Researcher: The target is the bacterial endoribonuclease YbeY: MLENKIIVEVNDLTNSDFENSLFFDIVESTIEKSGIECLKRKKISISLALVAPEEMQKLNSQCRNKNEVTDVLSFSEFGADDLCQNKEEEIYLGEIVICPSYIEKSSVLQNVTFEYELAYIVSHGVLHLLGFLHSEKMFSLQEDAVKKVLNKK

The starting design is a 76-residue minibinder: MEFLMRILLEVINNTGVARMAESKEDLENLAPLAAARFRRRLRREGHPLPTYEEIKAVLAELIRESKPEDFNLRPQ

Computed backbone of the complex, before any changes:
Amino acid sequence: MLENKIIVEVNDLTNSDFENSLFFDIVESTIEKSGIECLKRKKISISLALVAPEEMQKLNSQCRNKNEVTDVLSFSEFGADDLCQNKEEEIYLGEIVICPSYIEKSSVLQNVTFEYELAYIVSHGVLHLLGFLHSEKMFSLQEDAVKKVLNKK
Amino acid sequence: MEFLMRILLEVINNTGVARMAESKEDLENLAPLAAARFRRRLRREGHPLPTYEEIKAVLAELIRESKPEDFNLRPQ
Repeated sequence: MLENKIIVEVNDLTNSDFENSLFFDIVESTIEKSGIECLKRKKISISLALVAPEEMQKLNSQCRNKNEVTDVLSFSEFGADDLCQNKEEEIYLGEIVICPSYIEKSSVLQNVTFEYELAYIVSHGVLHLLGFLHSEKMFSLQEDAVKKVLNKK
Repeated sequence: MEFLMRILLEVINNTGVARMAESKEDLENLAPLAAARFRRRLRREGHPLPTYEEIKAVLAELIRESKPEDFNLRPQ
């Protein structure tokens, strides 16, 4: 059971009408499923920015040398080995930037709901902020976190 | 304007945004990230939160009025 306080600062730069509770629930579920012991009892905060495709393309080009739109970019505050060395009561994990219109197109191509794809991608971003690398364990954690939130009602 | 530009400059330099840019003009491509970090700083300090459009205007003015040396840009 996760017993820490989680804060998700949502910056919706698309002026979309998304419910912030979904983002909070996904972030909370993902942190819980990660099983990272050093985060228990700490106050955890994350920034989540929702951007248009043009803004994502510029970010991806500037920060990743890829002149294209993508679904998510993560800007972690900590390297893989540094997270648990932080002794502060409150931990800021960093920023997740998502492109909802790109994610919606992806959901159609993958024959899943937009809500499912959005949750999956946000969870992916959270695990990257936590230092996970692409692996079957990471993908299993994402699936479990998303199922917990979407089966909640 | 001058208060917001000062804080935005501090955010850009102290949170690592500037180091993602090779020139001060590149900072415009980082506006969403800069805005997120700027709003976080202002929220924590209890200041009113500007809109994204207002932040872009502050950023453009900051870029125009500052020399490249005022930013901790990515080393060549």

Where do they meet?

Modeller: Mainly along the binder's second helix. It lies across target strands carrying Glu9, Asn11, Phe75 and Glu95, and against a target helix carrying Glu55, Lys58 and Gln62. All structures and binding effects here are computed, so however plausible they look, none is measured.

Researcher: The first step puts arginine in place of Glu65, in the binder's third helix, with no steady target contact. Is that likely to hurt the interaction?

Modeller: No, it is predicted to help, and this becomes the current lead. Arg65 makes no steady contact either. A more positive binder may suit this acidic site, but the contacts offer no explanation.

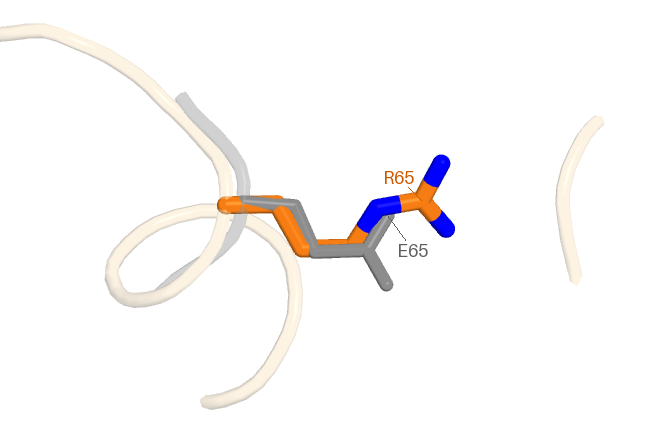
Arginine in place of Glu65, with no target residue near enough to draw; close-ups show old side chains gray, new ones orange and target residues blue. In every panel, a dashed line is a polar contact in that particular model; a bond that most other predictions lack is treated as absent in the text.

Researcher: Asp26, in the binder's second helix, packs against and hydrogen-bonds to the target's Gln62. Is predicted binding worse or better with serine there?

Modeller: Worse, so Asp26 stays. Ser26 keeps only a backbone hydrogen bond to Gln62, and is probably too short to pack against it. Elsewhere, the binder's Leu33 gains contact with the target's Leu59, while its Tyr52 stops packing against the target's Glu55.

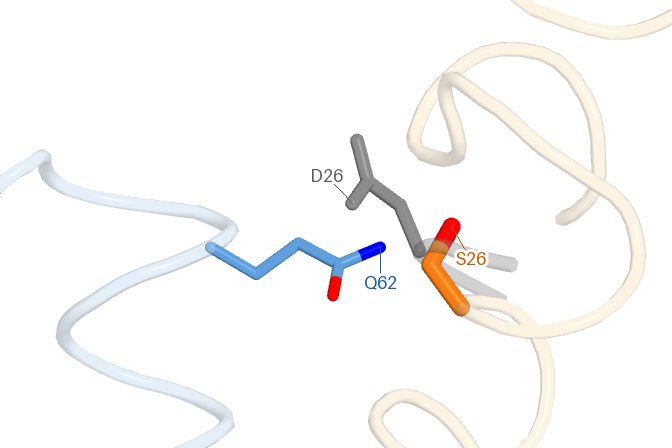
Serine in place of Asp26, beside the target's Gln62.

Researcher: Ala36, in the same helix, only grazes the target's Asn11 and Glu95. If leucine there were the only difference from the current lead, would binding remain the same?

Modeller: No, it is expected to increase, and Leu36 is carried forward. It packs against the target's Asn11, Ala49 and Glu95. The larger nonpolar side chain probably fills space over the strands that alanine leaves empty.

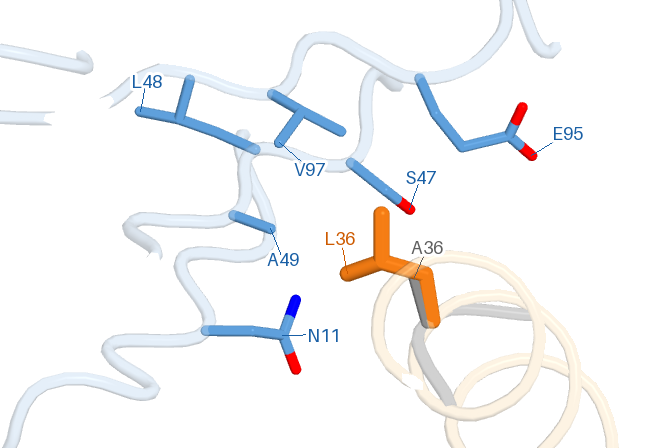
Leucine in place of Ala36, among target residues including Asn11, Ser47, Ala49 and Glu95.

Researcher: The binder's Arg43 packs and forms a salt bridge with the target's Glu9. Its Tyr52, in the third helix, packs against the target's Leu13 and Glu55 and hydrogen-bonds to the latter. Would tyrosine in place of Arg43, with methionine in place of Tyr52, disrupt binding?

Modeller: Yes, predicted binding is far weaker, and neither is kept. Tyr43 hardly reaches Glu9, Met52 retains only Leu13, and the binder's Pro32 trades Glu55 for Leu13. Losing polar partners for two target glutamates is a likely cause, though the mutations can't be judged separately.

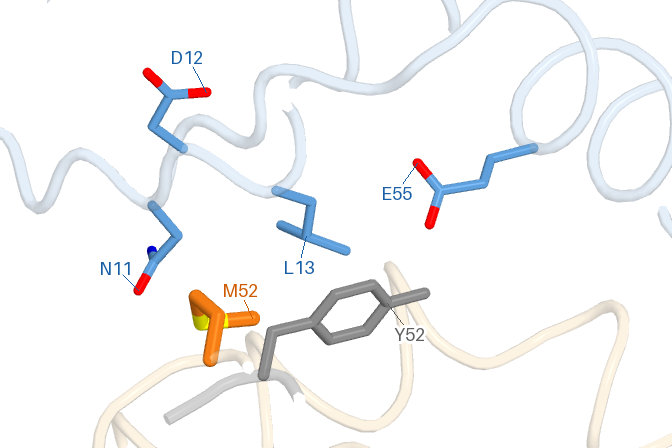
Methionine in place of Tyr52, near the target's Asn11, Asp12, Leu13 and Glu55.

Researcher: Neither Met5 in the binder's first helix nor Ala35 in its second has a steady target contact. How would glutamate in place of Met5, with phenylalanine in place of Ala35, change the interaction?

Modeller: The pair is predicted to strengthen it, and both join the current lead. Phe35 packs against the target's Asn11 and Leu13, while Glu5 makes no steady contact. A ring covering exposed leucine is a plausible reason, but neither mutation is tested alone.

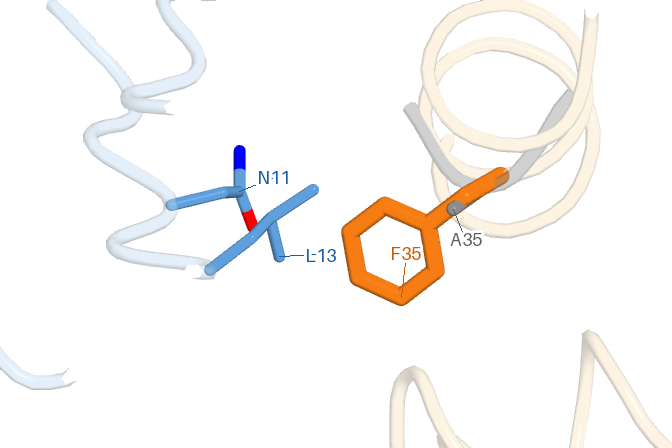
Phenylalanine in place of Ala35, beside the target's Asn11 and Leu13.

Researcher: Thr15, in the binder's first helix, has no lasting contact with the target. Does serine there improve complementarity?

Modeller: No, modelled binding is about the same, so Thr15 stays. Ser15 is also off the interface, where losing a methyl group probably matters little.

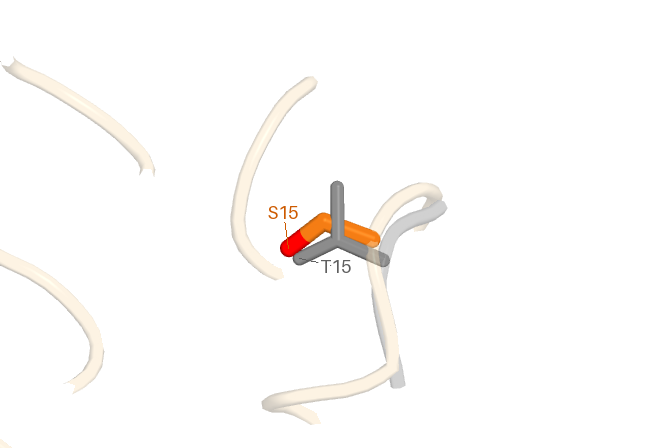
Serine in place of Thr15, with no target residue close enough to draw.

Researcher: The binder's loop residue Ala21 brushes the target's Gln62, and its Arg37 packs and forms a salt bridge with the target's Glu95. Is serine in place of Ala21, with asparagine in place of Arg37, likely to hurt?

Modeller: Yes, the prediction is far worse, and both are dropped. The binder's placement is too uncertain to read new contacts. Asparagine is short and neutral, so a lost salt bridge is a reasonable suspect, but Ser21 could contribute.

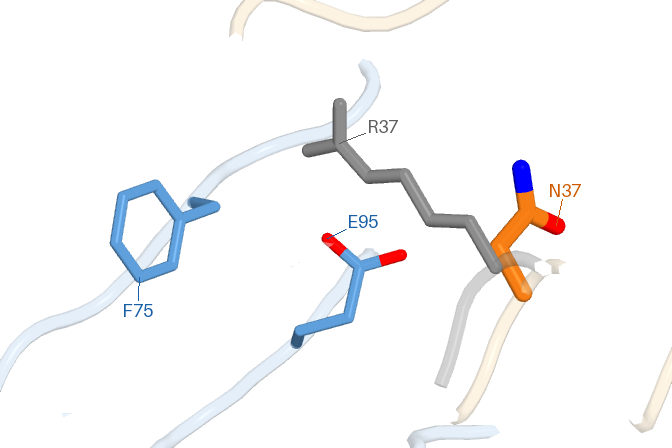
Asparagine in place of Arg37, laid onto the earlier design's pose, near the target's Phe75 and Glu95.

Researcher: Leu73, in a binder loop, has no steady target contact. Is predicted binding worse or better with phenylalanine there?

Modeller: Neither, so Leu73 stays. The ring finds nothing on the target to rest against. The binder's neighbouring Arg74 loses a hydrogen bond to the backbone of the target's Gln62, apparently at little cost.

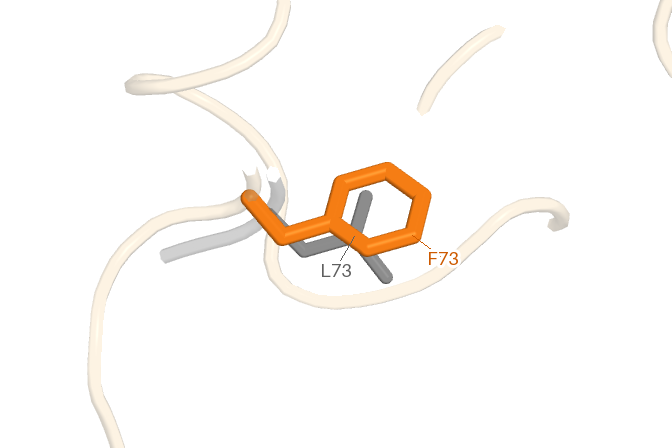
Phenylalanine in place of Leu73, with no target residue within drawing range.

Researcher: Back to the binder's Arg37, paired with the target's Glu95. If methionine there were the only difference, would binding remain the same?

Modeller: No, predicted binding falls sharply, and Arg37 stays. Met37 still packs against Glu95 but cannot form the salt bridge. The binder's Met20, Asp26 and Asn29 also lose their hydrogen bonds to the target's Gln62. Together with the asparagine variant, this suggests that the positive charge helps hold the whole helix in position.

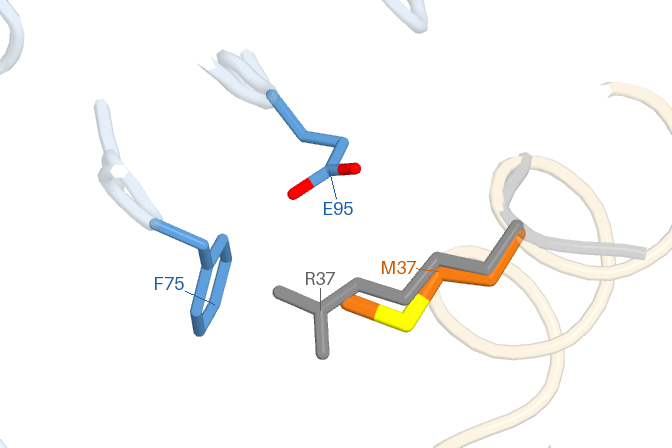
Methionine in place of Arg37, near the target's Phe75 and Glu95.

Researcher: The binder's Phe35 rests on the target's Asn11 and Leu13, and its Tyr52 on Leu13 and Glu55. Would valine in place of Phe35, with glutamate in place of Tyr52, disrupt binding?

Modeller: Yes, severely in the prediction, so neither is kept. Val35 only skims Leu13, and Glu52 keeps Leu13 but loses Glu55. The binder's Pro32 again trades Glu55 for Leu13, and its Arg74 bond disappears. Reduced aromatic cover and an acid near Glu55 could each contribute. Both variants lacking Tyr52 fare badly, though each carries another mutation.

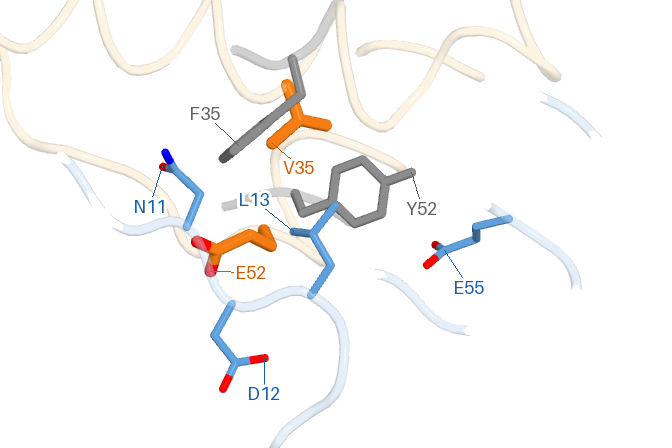
Valine in place of Phe35 and glutamate in place of Tyr52, near the target's Asn11, Leu13 and Glu55.

Researcher: Lys67 sits in a binder loop without steady target contact. How would serine there change the interaction?

Modeller: It likely wouldn't, by the prediction, and Lys67 stays. Ser67 makes no steady contact either, so the interface has little to gain or lose.

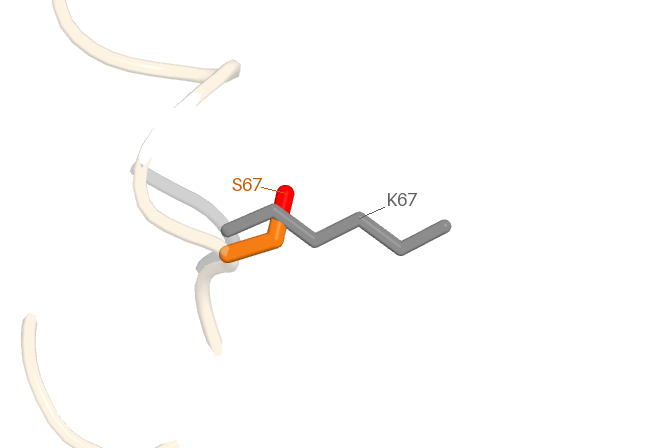
Serine in place of Lys67, with no target residue near enough to show.

Researcher: In the current lead, Arg39 forms a salt bridge with the target's Glu9 and a hydrogen bond to its Asn11, while Arg40 packs against its Tyr92. Does glutamate in place of Arg39, with serine in place of Arg40, improve complementarity?

Modeller: No, computed binding worsens, and both arginines stay. Glu39 keeps the Asn11 bond but loses the salt bridge, Ser40 has no steady contact, and the binder's Arg74 bond goes. Like charges near Glu9 and lost packing on Tyr92 are both plausible causes.

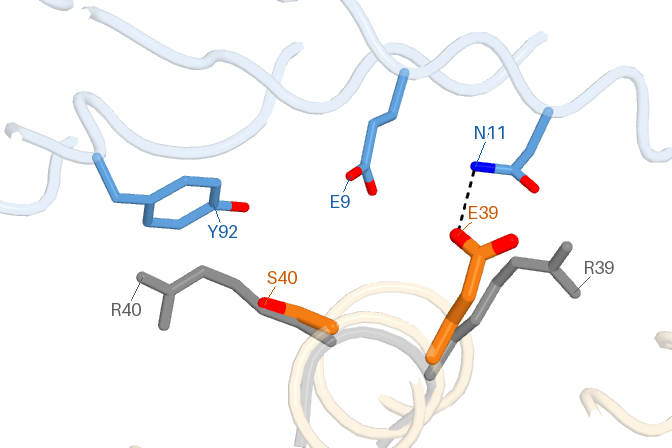
Glutamate in place of Arg39 and serine in place of Arg40, near the target's Glu9, Asn11 and Tyr92.

Researcher: Ala60, in the binder's third helix, makes no steady target contact. Is serine there likely to hurt?

Modeller: No, the predicted interaction stays about the same, and Ala60 remains. The added hydroxyl finds no target partner.

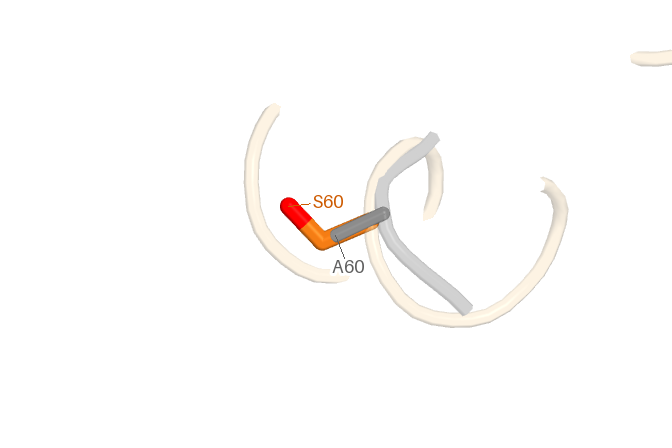
Serine in place of Ala60, with no target residue close enough to show.

Researcher: Glu28 is in the binder's second helix but has no steady target contact. Is predicted binding worse or better with tyrosine there?

Modeller: Neither, so Glu28 stays. Tyr28 gains no contact, and the binder's Arg74 bond is again lost with little effect. Added bulk seems useful only where it reaches the target.

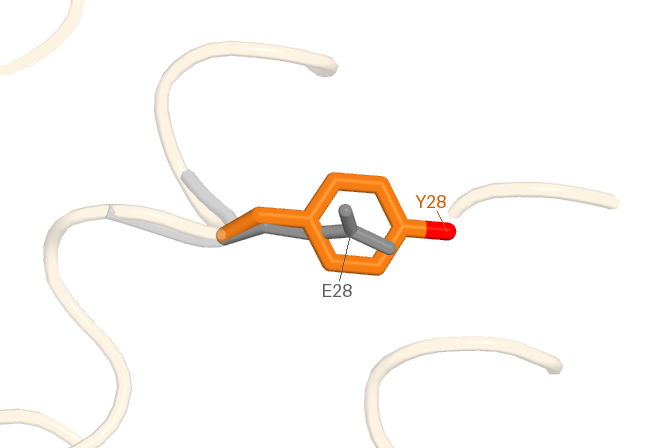
Tyrosine in place of Glu28, with no target residue in drawing range.

Researcher: The binder's Asn29 packs against the target's Lys58 and Gln62 and hydrogen-bonds to Gln62. With glutamine there as the only difference, would binding remain the same?

Modeller: No, it is expected to decrease, so Asn29 stays. Gln29 keeps both packing contacts but loses the hydrogen bond. One extra methylene probably carries the amide out of position.

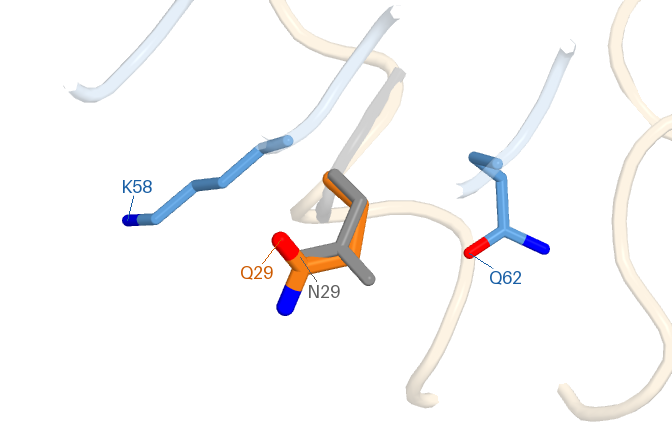
Glutamine in place of Asn29, beside the target's Lys58 and Gln62.

Researcher: Lys56, in the binder's third helix, just brushes the target's Glu55. Would arginine there disrupt binding?

Modeller: No, modelled binding looks undisturbed, and Lys56 stays. Arg56 keeps the charge and makes no steady contact, so the original touch probably contributes little.

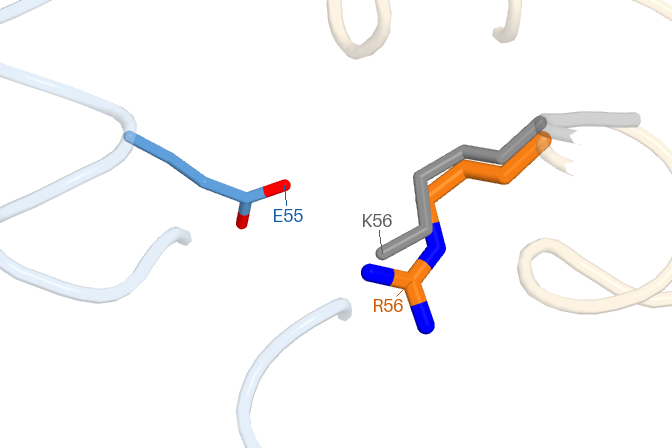
Arginine in place of Lys56, near the target's Glu55.

Researcher: Glu22, in a binder loop, grazes the target's Gln62. How would threonine there change the interaction?

Modeller: Little change is predicted, and Glu22 stays. Thr22 grazes Gln62 too. The binder's Asp26 and Arg74 lose their hydrogen bonds to Gln62, which hints that the earlier cost of Ser26 involves packing more than that bond alone.

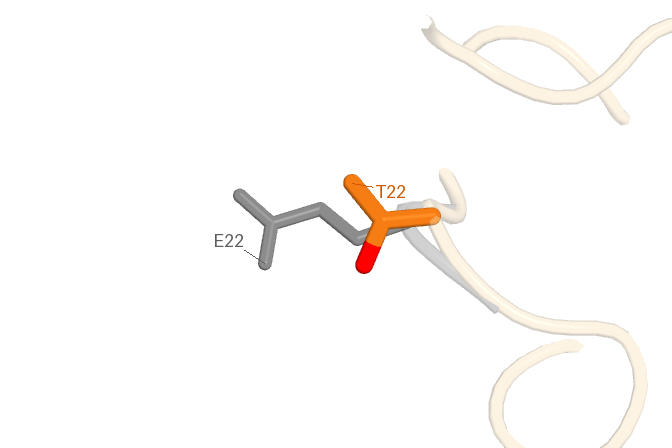
Threonine in place of Glu22, with no target residue near enough to draw.

Researcher: Neither Glu45, in the binder's second helix, nor its Lys67 has steady target contact. Does aspartate in place of Glu45, with serine in place of Lys67, improve complementarity?

Modeller: No, predicted binding is essentially unchanged, and neither is kept. Both new residues remain off the interface.

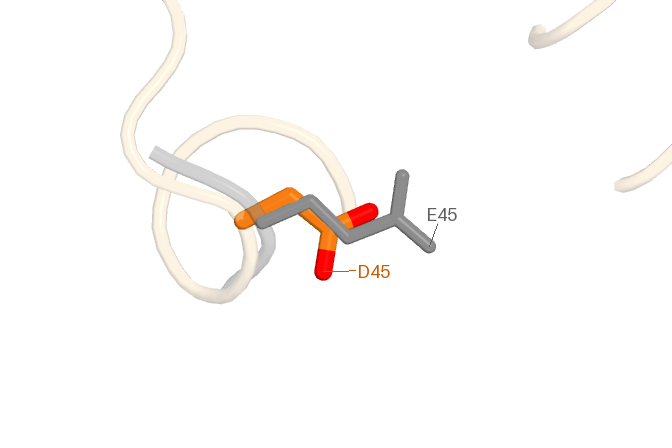
Aspartate in place of Glu45, with no target residue close enough to draw.

Researcher: Which design comes out best overall?

Modeller: The one carrying Glu5, Phe35, Leu36 and Arg65. It is predicted to bind far better than the start, with a confidently modelled interface. Its sequence is: MEFLERILLEVINNTGVARMAESKEDLENLAPLAFLRFRRRLRREGHPLPTYEEIKAVLAELIRRSKPEDFNLRPQ

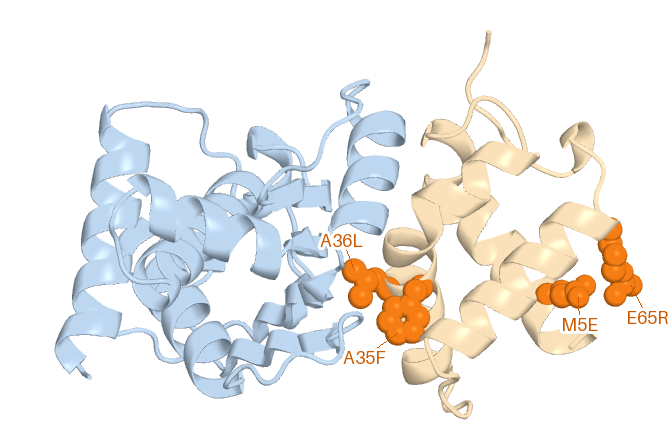
The final complex, with the target pale blue, the binder pale orange and the side chains that differ from the start as orange spheres.

Researcher: What does this target want from a binder?

Modeller: The predictions favor a helix with nonpolar bulk in the middle and well-placed polar groups around it. Leucine at binder position 36 covers the target's Asn11, Ser47, Ala49 and Glu95, beside the binder's Pro32 and Leu33. Arginine at 37 pairs with the target's Glu95, and Asp26 and Asn29 fit against its Gln62.

With evidence only from paired mutations, they also favor aromatics at binder positions 35 and 52 over the target's Leu13, with the Tyr52 hydroxyl available to Glu55. The same holds for arginines at 39 and 43 facing the target's Glu9, and at 40 against its Tyr92.

They argue against removing positive charge opposite the target's glutamates, placing acids there, shrinking residue 26 or lengthening residue 29. Mutations away from the interface mostly leave predicted binding unchanged, with Arg65 an exception the contacts don't explain.